Target, a bacterial TIGR00725 family protein: MRPRLPVAAVVGARSASASALVVAESLGTGLVDAGFRLVTGGMGGVMEAASRGARRSPRWTDGAVVGVLPGLSASDANSFVDIVIPTGMNYARNVIVVAMADVVVALGGGSGTLSEIALAWQHGKPIVALDIGEGWSSRLAGEQLDHRRRDVVHRAGCVGDAVELAARLVGTVEGSRGF

Starting design, a 64-residue minibinder: RKGLDFDKTLRALDGAQIRKFLENLLNGYAAAKSDQEYEEAFENAVYEAHQELHREGKLPEKKQ

In silico complex, binder last:
């Protein structure tokens, strides 16, 4: 019997800076190399770059990249998604992305990313902010968002640290609440 | 409410206003029981942040 792969959600803007897209691609590769299945909202920008990076991993296999789309058309997914889930739930589909995740990695981002970080917090998910100096992920890195949890949005300064931290948080989540 | 520029509004918040926004948002998420209520919780939290900026004369510039 093979265990289910841990799932990392990557959240970030549909439209992102060139530097954020380079980082997102490297992050996708690193997460799959570390044994994660990747989930995103399946659209462009950070989501597409992370999906592309995941496909470039030497450990990528079909099914490693899941896209949970806002609309009903599977053809709207970026080209690098293995499993497309058209939901028609629009913005609310982010609850599915967060619920599927064992860890959420946030990068840059505008209001959509902020809402996904808050959803992850509400649902008790460990959160890694890959801090590239821009967006809501950077602004919330290191913060305890409210009293519901004793831990913080965890800061990572580079892709390697974000991947290592994601792996560690998945391995310790049951015995720890942010200590 | 749906015509509000969420990104501009949220970028204009200072630290105390961000904490208030997050409190409102997280309370809304905790109460939400449907996909529409999740969407409304976010929209309502941004709207309240916008109204606070308006009352303080701090609304960001909007391009025509």
């Amino acid at each position: 019997m093979r265990p289910r792969l841990p799932v990392a959600a990557v959240v970030g803007a549909r439209s992102a800076s060139a530097s954020a897209l380079v980082v997102a691609e490297s992050l996708g590769t690193g997460l799959v190399d570390a044994g994660f299945r990747l989930v995103t909202g399946g659209m462009g920008g950070v989501m597409e770059a992370a999906s592309r990076g995941a496909r470039r991993s030497p450990r990528w296999t079909d099914g490693a990249v899941v896209g949970v789309l806002p609309g009903l058309s599977a053809s709207d997914a970026n080209s690098f998604v293995d499993i497309v889930i058209p939901t028609g739930m629009n913005y609310a589909r982010n609850v599915i992305v967060v619920a599927m995740a064992d860890v959420v990695v946030a990068l840059g981002g505008g209001s959509g990313t902020l809402s996904e970080i808050a959803l992850a917090w509400q649902h008790g998910k460990p959160i890694v902010a890959l801090d590239i100096g821009e967006g809501w992920s950077s602004r919330l890195a290191g913060e305890q968002l409210d009293h519901r949890r004793r831990d913080v949005v965890h800061r990572a300064g580079c892709v390697g640290d974000a991947v290592e931290l994601a792996a560690r948080l998945v391995g310790t989540v049951e015995g720890s609440r942010g200590f | 409410r749906k015509g509000l520029d969420f990104d501009k509004t949220l970028r204009a918040l200072d630290g105390a206003q961000i904490r208030k926004f997050l409190e409102n948002l997280l309370n809304g998420y905790a109460a939400a029981k449907s996909d529409q209520e999740y969407e409304e919780a976010f929209e309502n939290a941004v709207y309240e942040a916008h109204q606070e900026l308006h009352r303080e004369g701090k609304l960001p510039e909007k391009k025509q």

The site on the target is mostly helical. It includes a stretch from S111 to H123 that mixes small polar residues with nonpolar ones, a largely hydrophobic group formed by M89, A92, V95 and I96, and a helix bearing W136 that leads into a loop with the charged residues E143, D146 and R148. The starting binder sets helix 1 against target S111, L114 and W136, lays helix 2 across W136, A118 and W121, and brings helix 3 to Y91, V95 and S115. All structures and binding effects described here are model predictions, and experiments might show something different. Each round makes one mutation in the baseline, the best binder up to that point, and is judged against it.

Round 1 introduces I18V, which is predicted to bind far better than the starting design. This helix 2 position rests against target W136 with either side chain. Valine keeps the branched, nonpolar character of isoleucine with one carbon fewer, and may fit more comfortably beside the indole ring, but the unchanged contact does not explain so large an effect. V18 becomes part of the baseline.

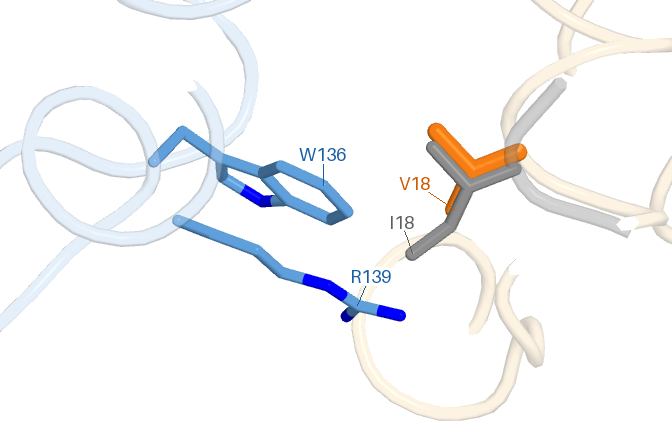
I18V beside target W136 and R139, with the old side chain in gray, the new one in orange and target residues in blue. Only one of the repeated predictions is pictured each time, with dashes for its possible hydrogen bonds; the text goes by what most predictions agree on, which may be fewer bonds.

In round 2, G15K is computed to be favorable. Glycine at this point in helix 2 has no persistent contact with the target, whereas lysine reaches target E143 and forms a salt bridge. The charge pairing is a plausible source of the gain, and replacing a flexible glycine may also steady the helix. The mutation is carried forward.

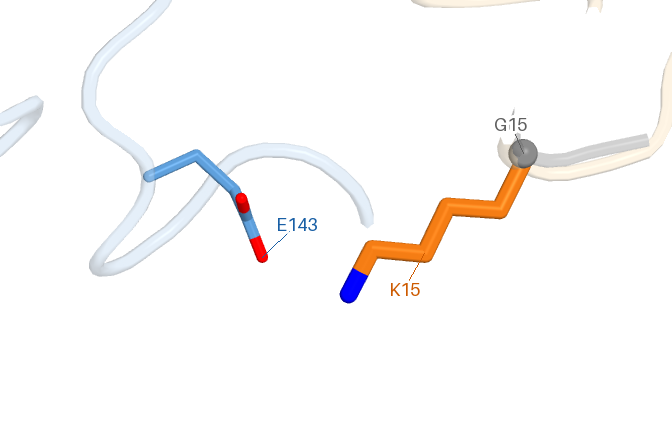
G15K shown with target E143.

Y29Q, in round 3, ranks lower than the baseline. The tyrosine on helix 2 lies against target A118, L119 and Q122, while glutamine only grazes these residues and S115. Binder R19 gains a salt bridge to target E143, but binder D35 loses touch with target M89, and binder F42 with target Y91. A flexible amide appears to be a poor substitute for the broad aromatic face, and Y29 stays.

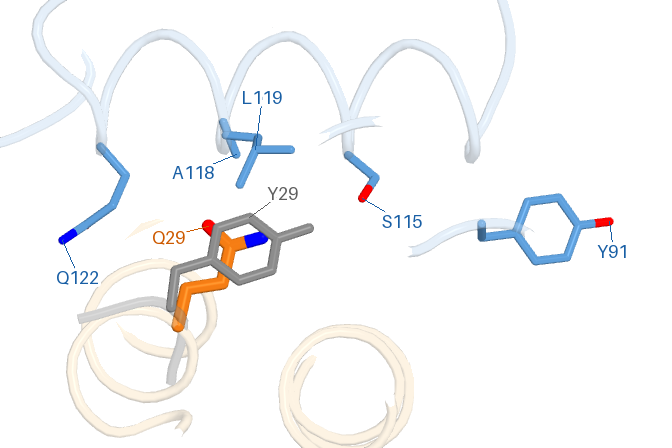
Y29Q among target Y91, S115, A118, L119 and Q122.

Round 4 tests K15W, which is predicted to destabilize the complex. Tryptophan leans on target L140 and E143 but cannot form the lysine's salt bridge. Binder R19 pairs with E143 instead, and binder Y29 loses its contact with target Q122. A positive charge seems to suit this position better than added aromatic bulk, so the baseline keeps K15.

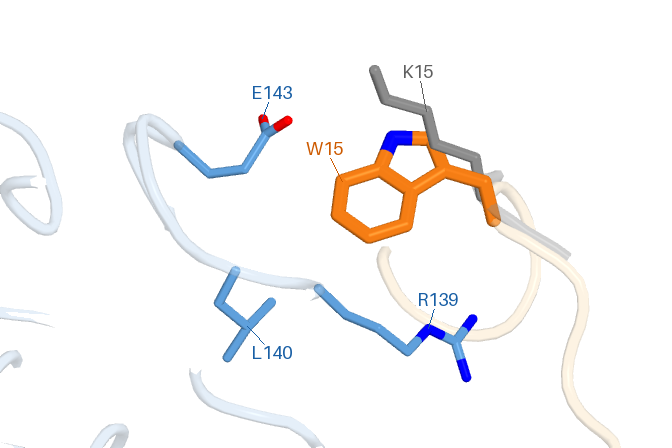
K15W next to target R139, L140 and E143.

With F42I in round 5, the design ranks far lower. In the baseline, the phenylalanine on helix 3 sits against target Y91, S111 and S115. The isoleucine variant cannot be placed on the target with confidence, so its contacts are unknown. A shorter side chain that branches next to the backbone may be unable to cover the same surface as the flat ring. F42 is retained.

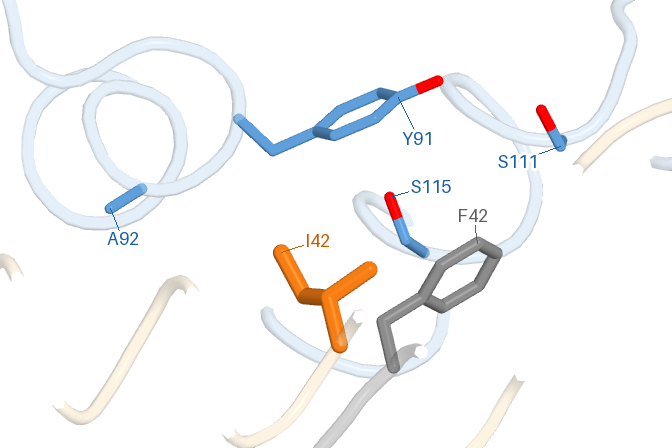
F42I with target Y91, A92, S111 and S115.

D35F, the mutation in round 6, is predicted to stabilize the complex. The aspartate on helix 3 touches target M89 and A92, whereas phenylalanine nestles against M89, V95 and I96. These are all nonpolar, so exchanging a carboxylate for an aromatic ring probably buries more hydrophobic surface and avoids the cost of shielding a charge from water. Elsewhere, binder Y38 gains a hydrogen bond to target H123, while binder E39 and F42 lose contact with target Y91. F35 joins V18 and K15 in the baseline.

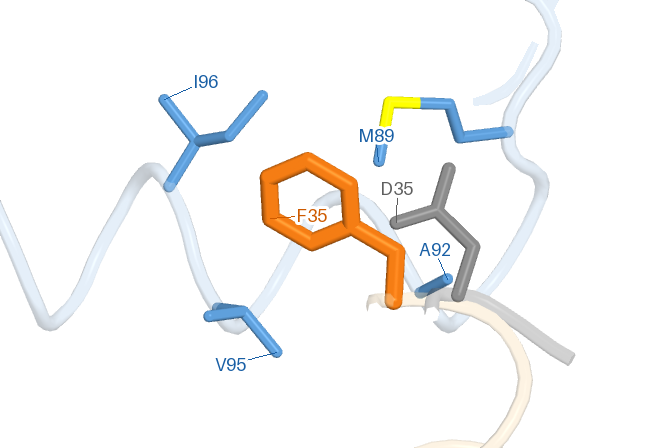
D35F alongside target M89, A92, V95 and I96.

In round 7, R11N ranks about level with the baseline. Arginine and asparagine alike only brush target W136 and R139 from helix 1, so the exchange has little interaction to disturb. A new contact between binder L26 and target L145 brings no evident advantage, and the mutation is not kept.

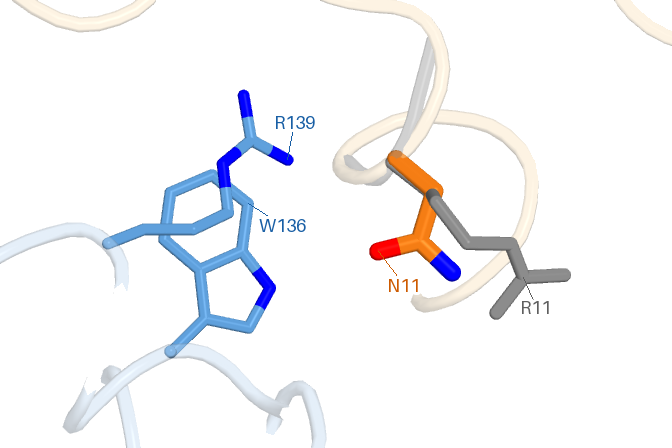
R11N near target W136 and R139.

Round 8 brings L26W, which is computed to be unfavorable. The leucine on helix 2 fits against target A118, W121 and D146. Tryptophan keeps these partners, extends to Q122, L145 and R148, and hydrogen bonds to the backbone of A118, while its own backbone bonds to Q122. Binder K15, L22 and F35 also gain contacts, with target E143, L145 and A92 respectively.

However, binder L25 and Y29 both come away from target A118, and binder N27 loses its hydrogen bond to target R148. The large indole probably wins its contacts by displacing its neighbors, which shows why one side chain's interactions are a poor guide to the whole interface. L26 remains.

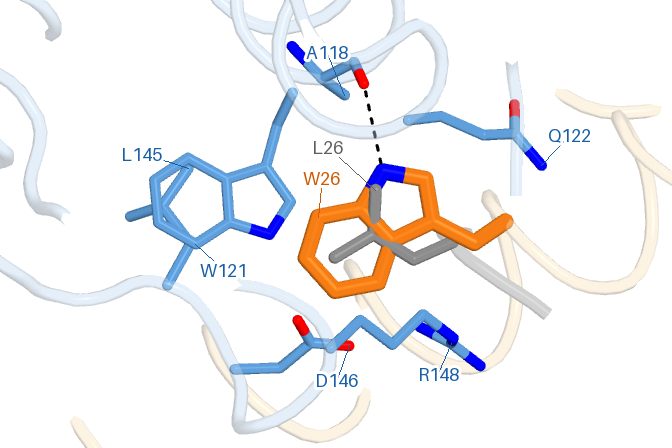
L26W among target A118, W121, Q122, L145, D146 and R148.

H54V in round 9 is computed to be roughly neutral. Neither side chain at this helix 3 position makes lasting contact with the target, which fits the lack of an effect. The baseline is unchanged.

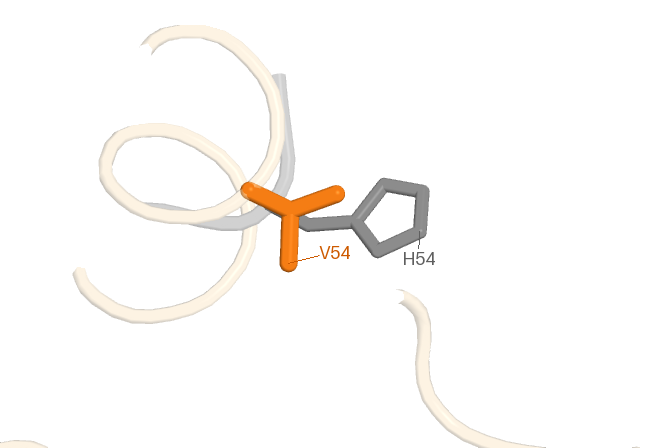
H54V, with no target residue close enough to be drawn.

In round 10, the F42T variant is predicted to bind far worse. The baseline phenylalanine covers target S111 and S115, while threonine makes only glancing contact with S115. Like isoleucine, threonine branches at its first side-chain carbon, a shape that offers little reach and is less suited to a helix. Either property could contribute to the large penalty in both variants. The mutation is discarded.

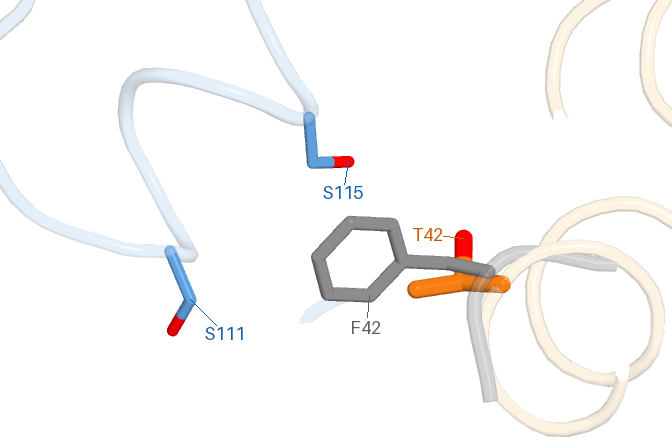
F42T opposite target S111 and S115.

Round 11 places F42L at the same position and ranks lower than the baseline. Leucine holds on to target S115 but not S111, and binder L10 loses contact with target L114. The penalty is milder than for isoleucine or threonine, perhaps because leucine branches farther from the backbone, as phenylalanine does. Hydrophobicity alone does not seem to replace the ring, and F42 stays.

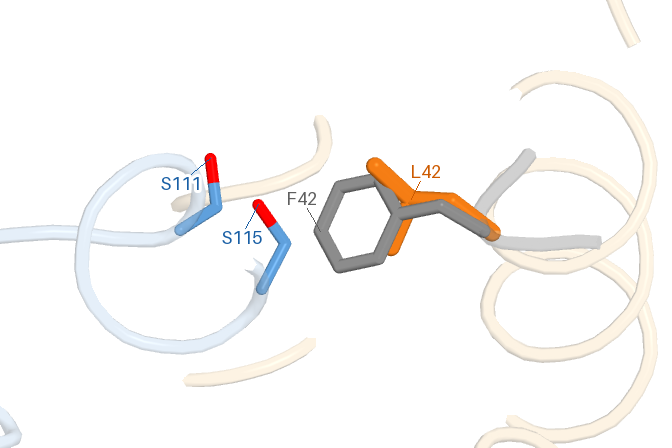
F42L shown with target S111 and S115.

D7G, in round 12, is predicted to destabilize the complex. The aspartate on helix 1 hydrogen bonds to both the backbone and the side chain of target S111. Glycine has no side chain to accept these bonds and scarcely meets the serine. Losing this polar anchor is the likely cost, possibly compounded by a looser helix. The baseline keeps D7.

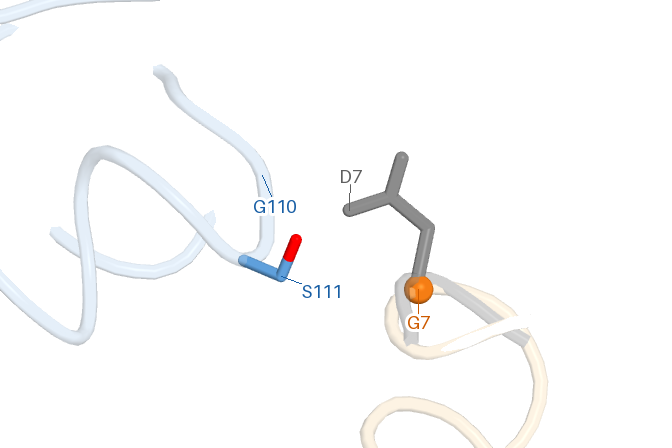
D7G beside target G110 and S111.

Round 13 reverses a charge with E23K, and predicted binding is about the same. Although this helix 2 position lies near the target loop carrying D146 and R148, neither glutamate nor lysine engages the target consistently. Being close to charged residues is apparently not enough to make the sign of the charge matter. E23 is left in place.

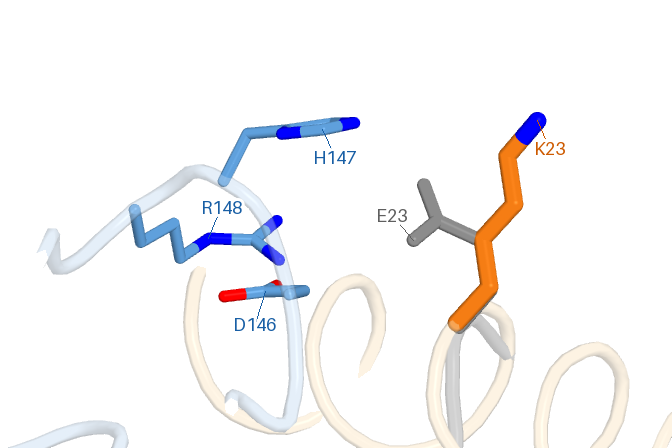
E23K with target D146, H147 and R148.

In round 14, D7S is computed to be unfavorable. Serine still hydrogen bonds to target S111, but the bond to that residue's backbone is gone. Together with the glycine variant, this suggests that aspartate is valuable because its carboxylate can engage backbone and side chain at once, which the shorter, neutral serine does not do here. D7 is again retained.

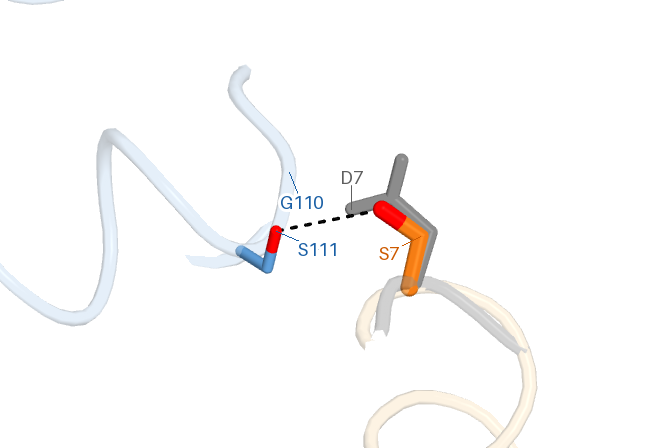
D7S next to target G110 and S111.

R11M, in round 15, leaves the ranking essentially unchanged. Methionine settles against target W136, which arginine only skims. Binder E39 and E43 also meet target Y91, the latter with a hydrogen bond, while binder L10 loses target L114. These changes may offset one another or simply count for little, and the baseline keeps R11.

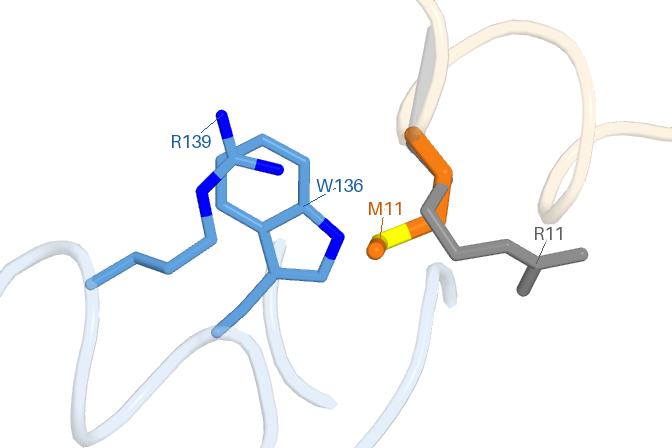
R11M alongside target W136 and R139.

Round 16 tests Y29R, which is predicted to destabilize the complex strongly. Arginine hydrogen bonds to the backbone and side chain of target S115, but gives up the tyrosine's packing against A118, L119 and Q122. Binder L25 loses target A118, binder L26 loses target W121, and binder Y38 no longer hydrogen bonds to target H123. New contacts from binder K15, L22 and F35 to target E143, L145 and A92 do not compensate. As with glutamine, removing the ring is the probable cause, and placing a charge by this largely nonpolar surface may add to the penalty. Y29 stays.

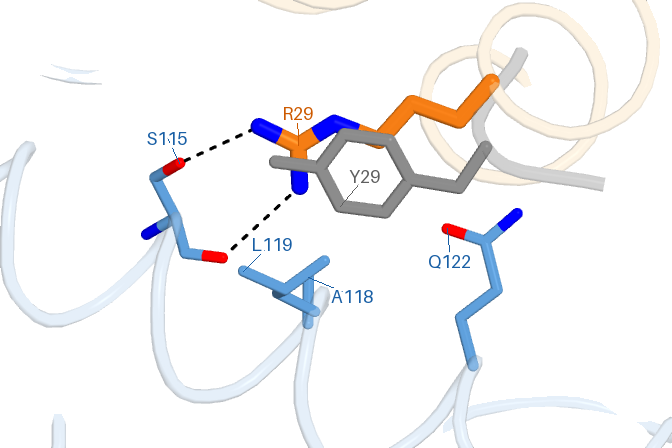
Y29R among target S115, A118, L119 and Q122.

The highest-ranked design, I18V+G15K+D35F, has a confidently modelled interface and is predicted to bind far better than the start. Its sequence is: RKGLDFDKTLRALDKAQVRKFLENLLNGYAAAKSFQEYEEAFENAVYEAHQELHREGKLPEKKQ

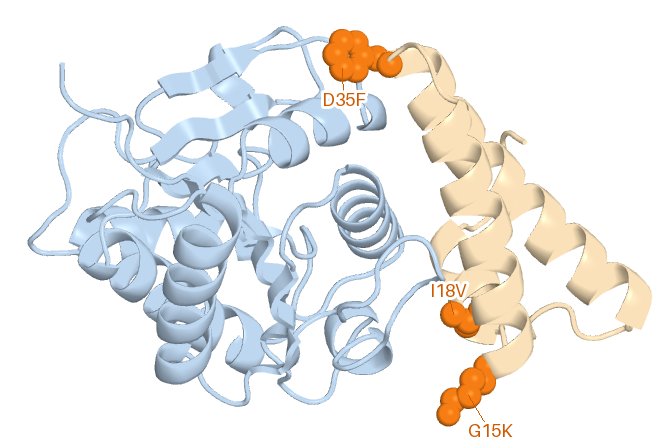
The whole final complex, with the target in pale blue, the binder in pale orange and the side chains that differ from the start as orange spheres.

Against this target, the predictions favor a binder with aromatic rings at positions 29, 35 and 42. Y29 covers target A118, L119 and Q122, F35 meets the hydrophobic group of target M89, V95 and I96, and F42 spans target S111 and S115. Modest aliphatic side chains are preferred beside the target's tryptophans, with valine over isoleucine at binder position 18 and leucine over tryptophan at 26. Binder L10, F21, L25 and Y38 complete the modelled packing, although no round varies them.

Among polar residues, the predictions favor aspartate at binder position 7, where it holds target S111, and lysine at 15, near target E143. The K15 salt bridge is not constant, however: in the final model it is binder R19 that pairs with E143 and also bonds to the backbone of target Q144 and L145. Binder positions 11, 23 and 54 are indifferent to the substitutions tried. The changes to avoid are smaller side chains at 42, especially those branched next to the backbone, flexible polar or charged residues at 29, tryptophan at 15 or 26, and loss of the carboxylate at 7.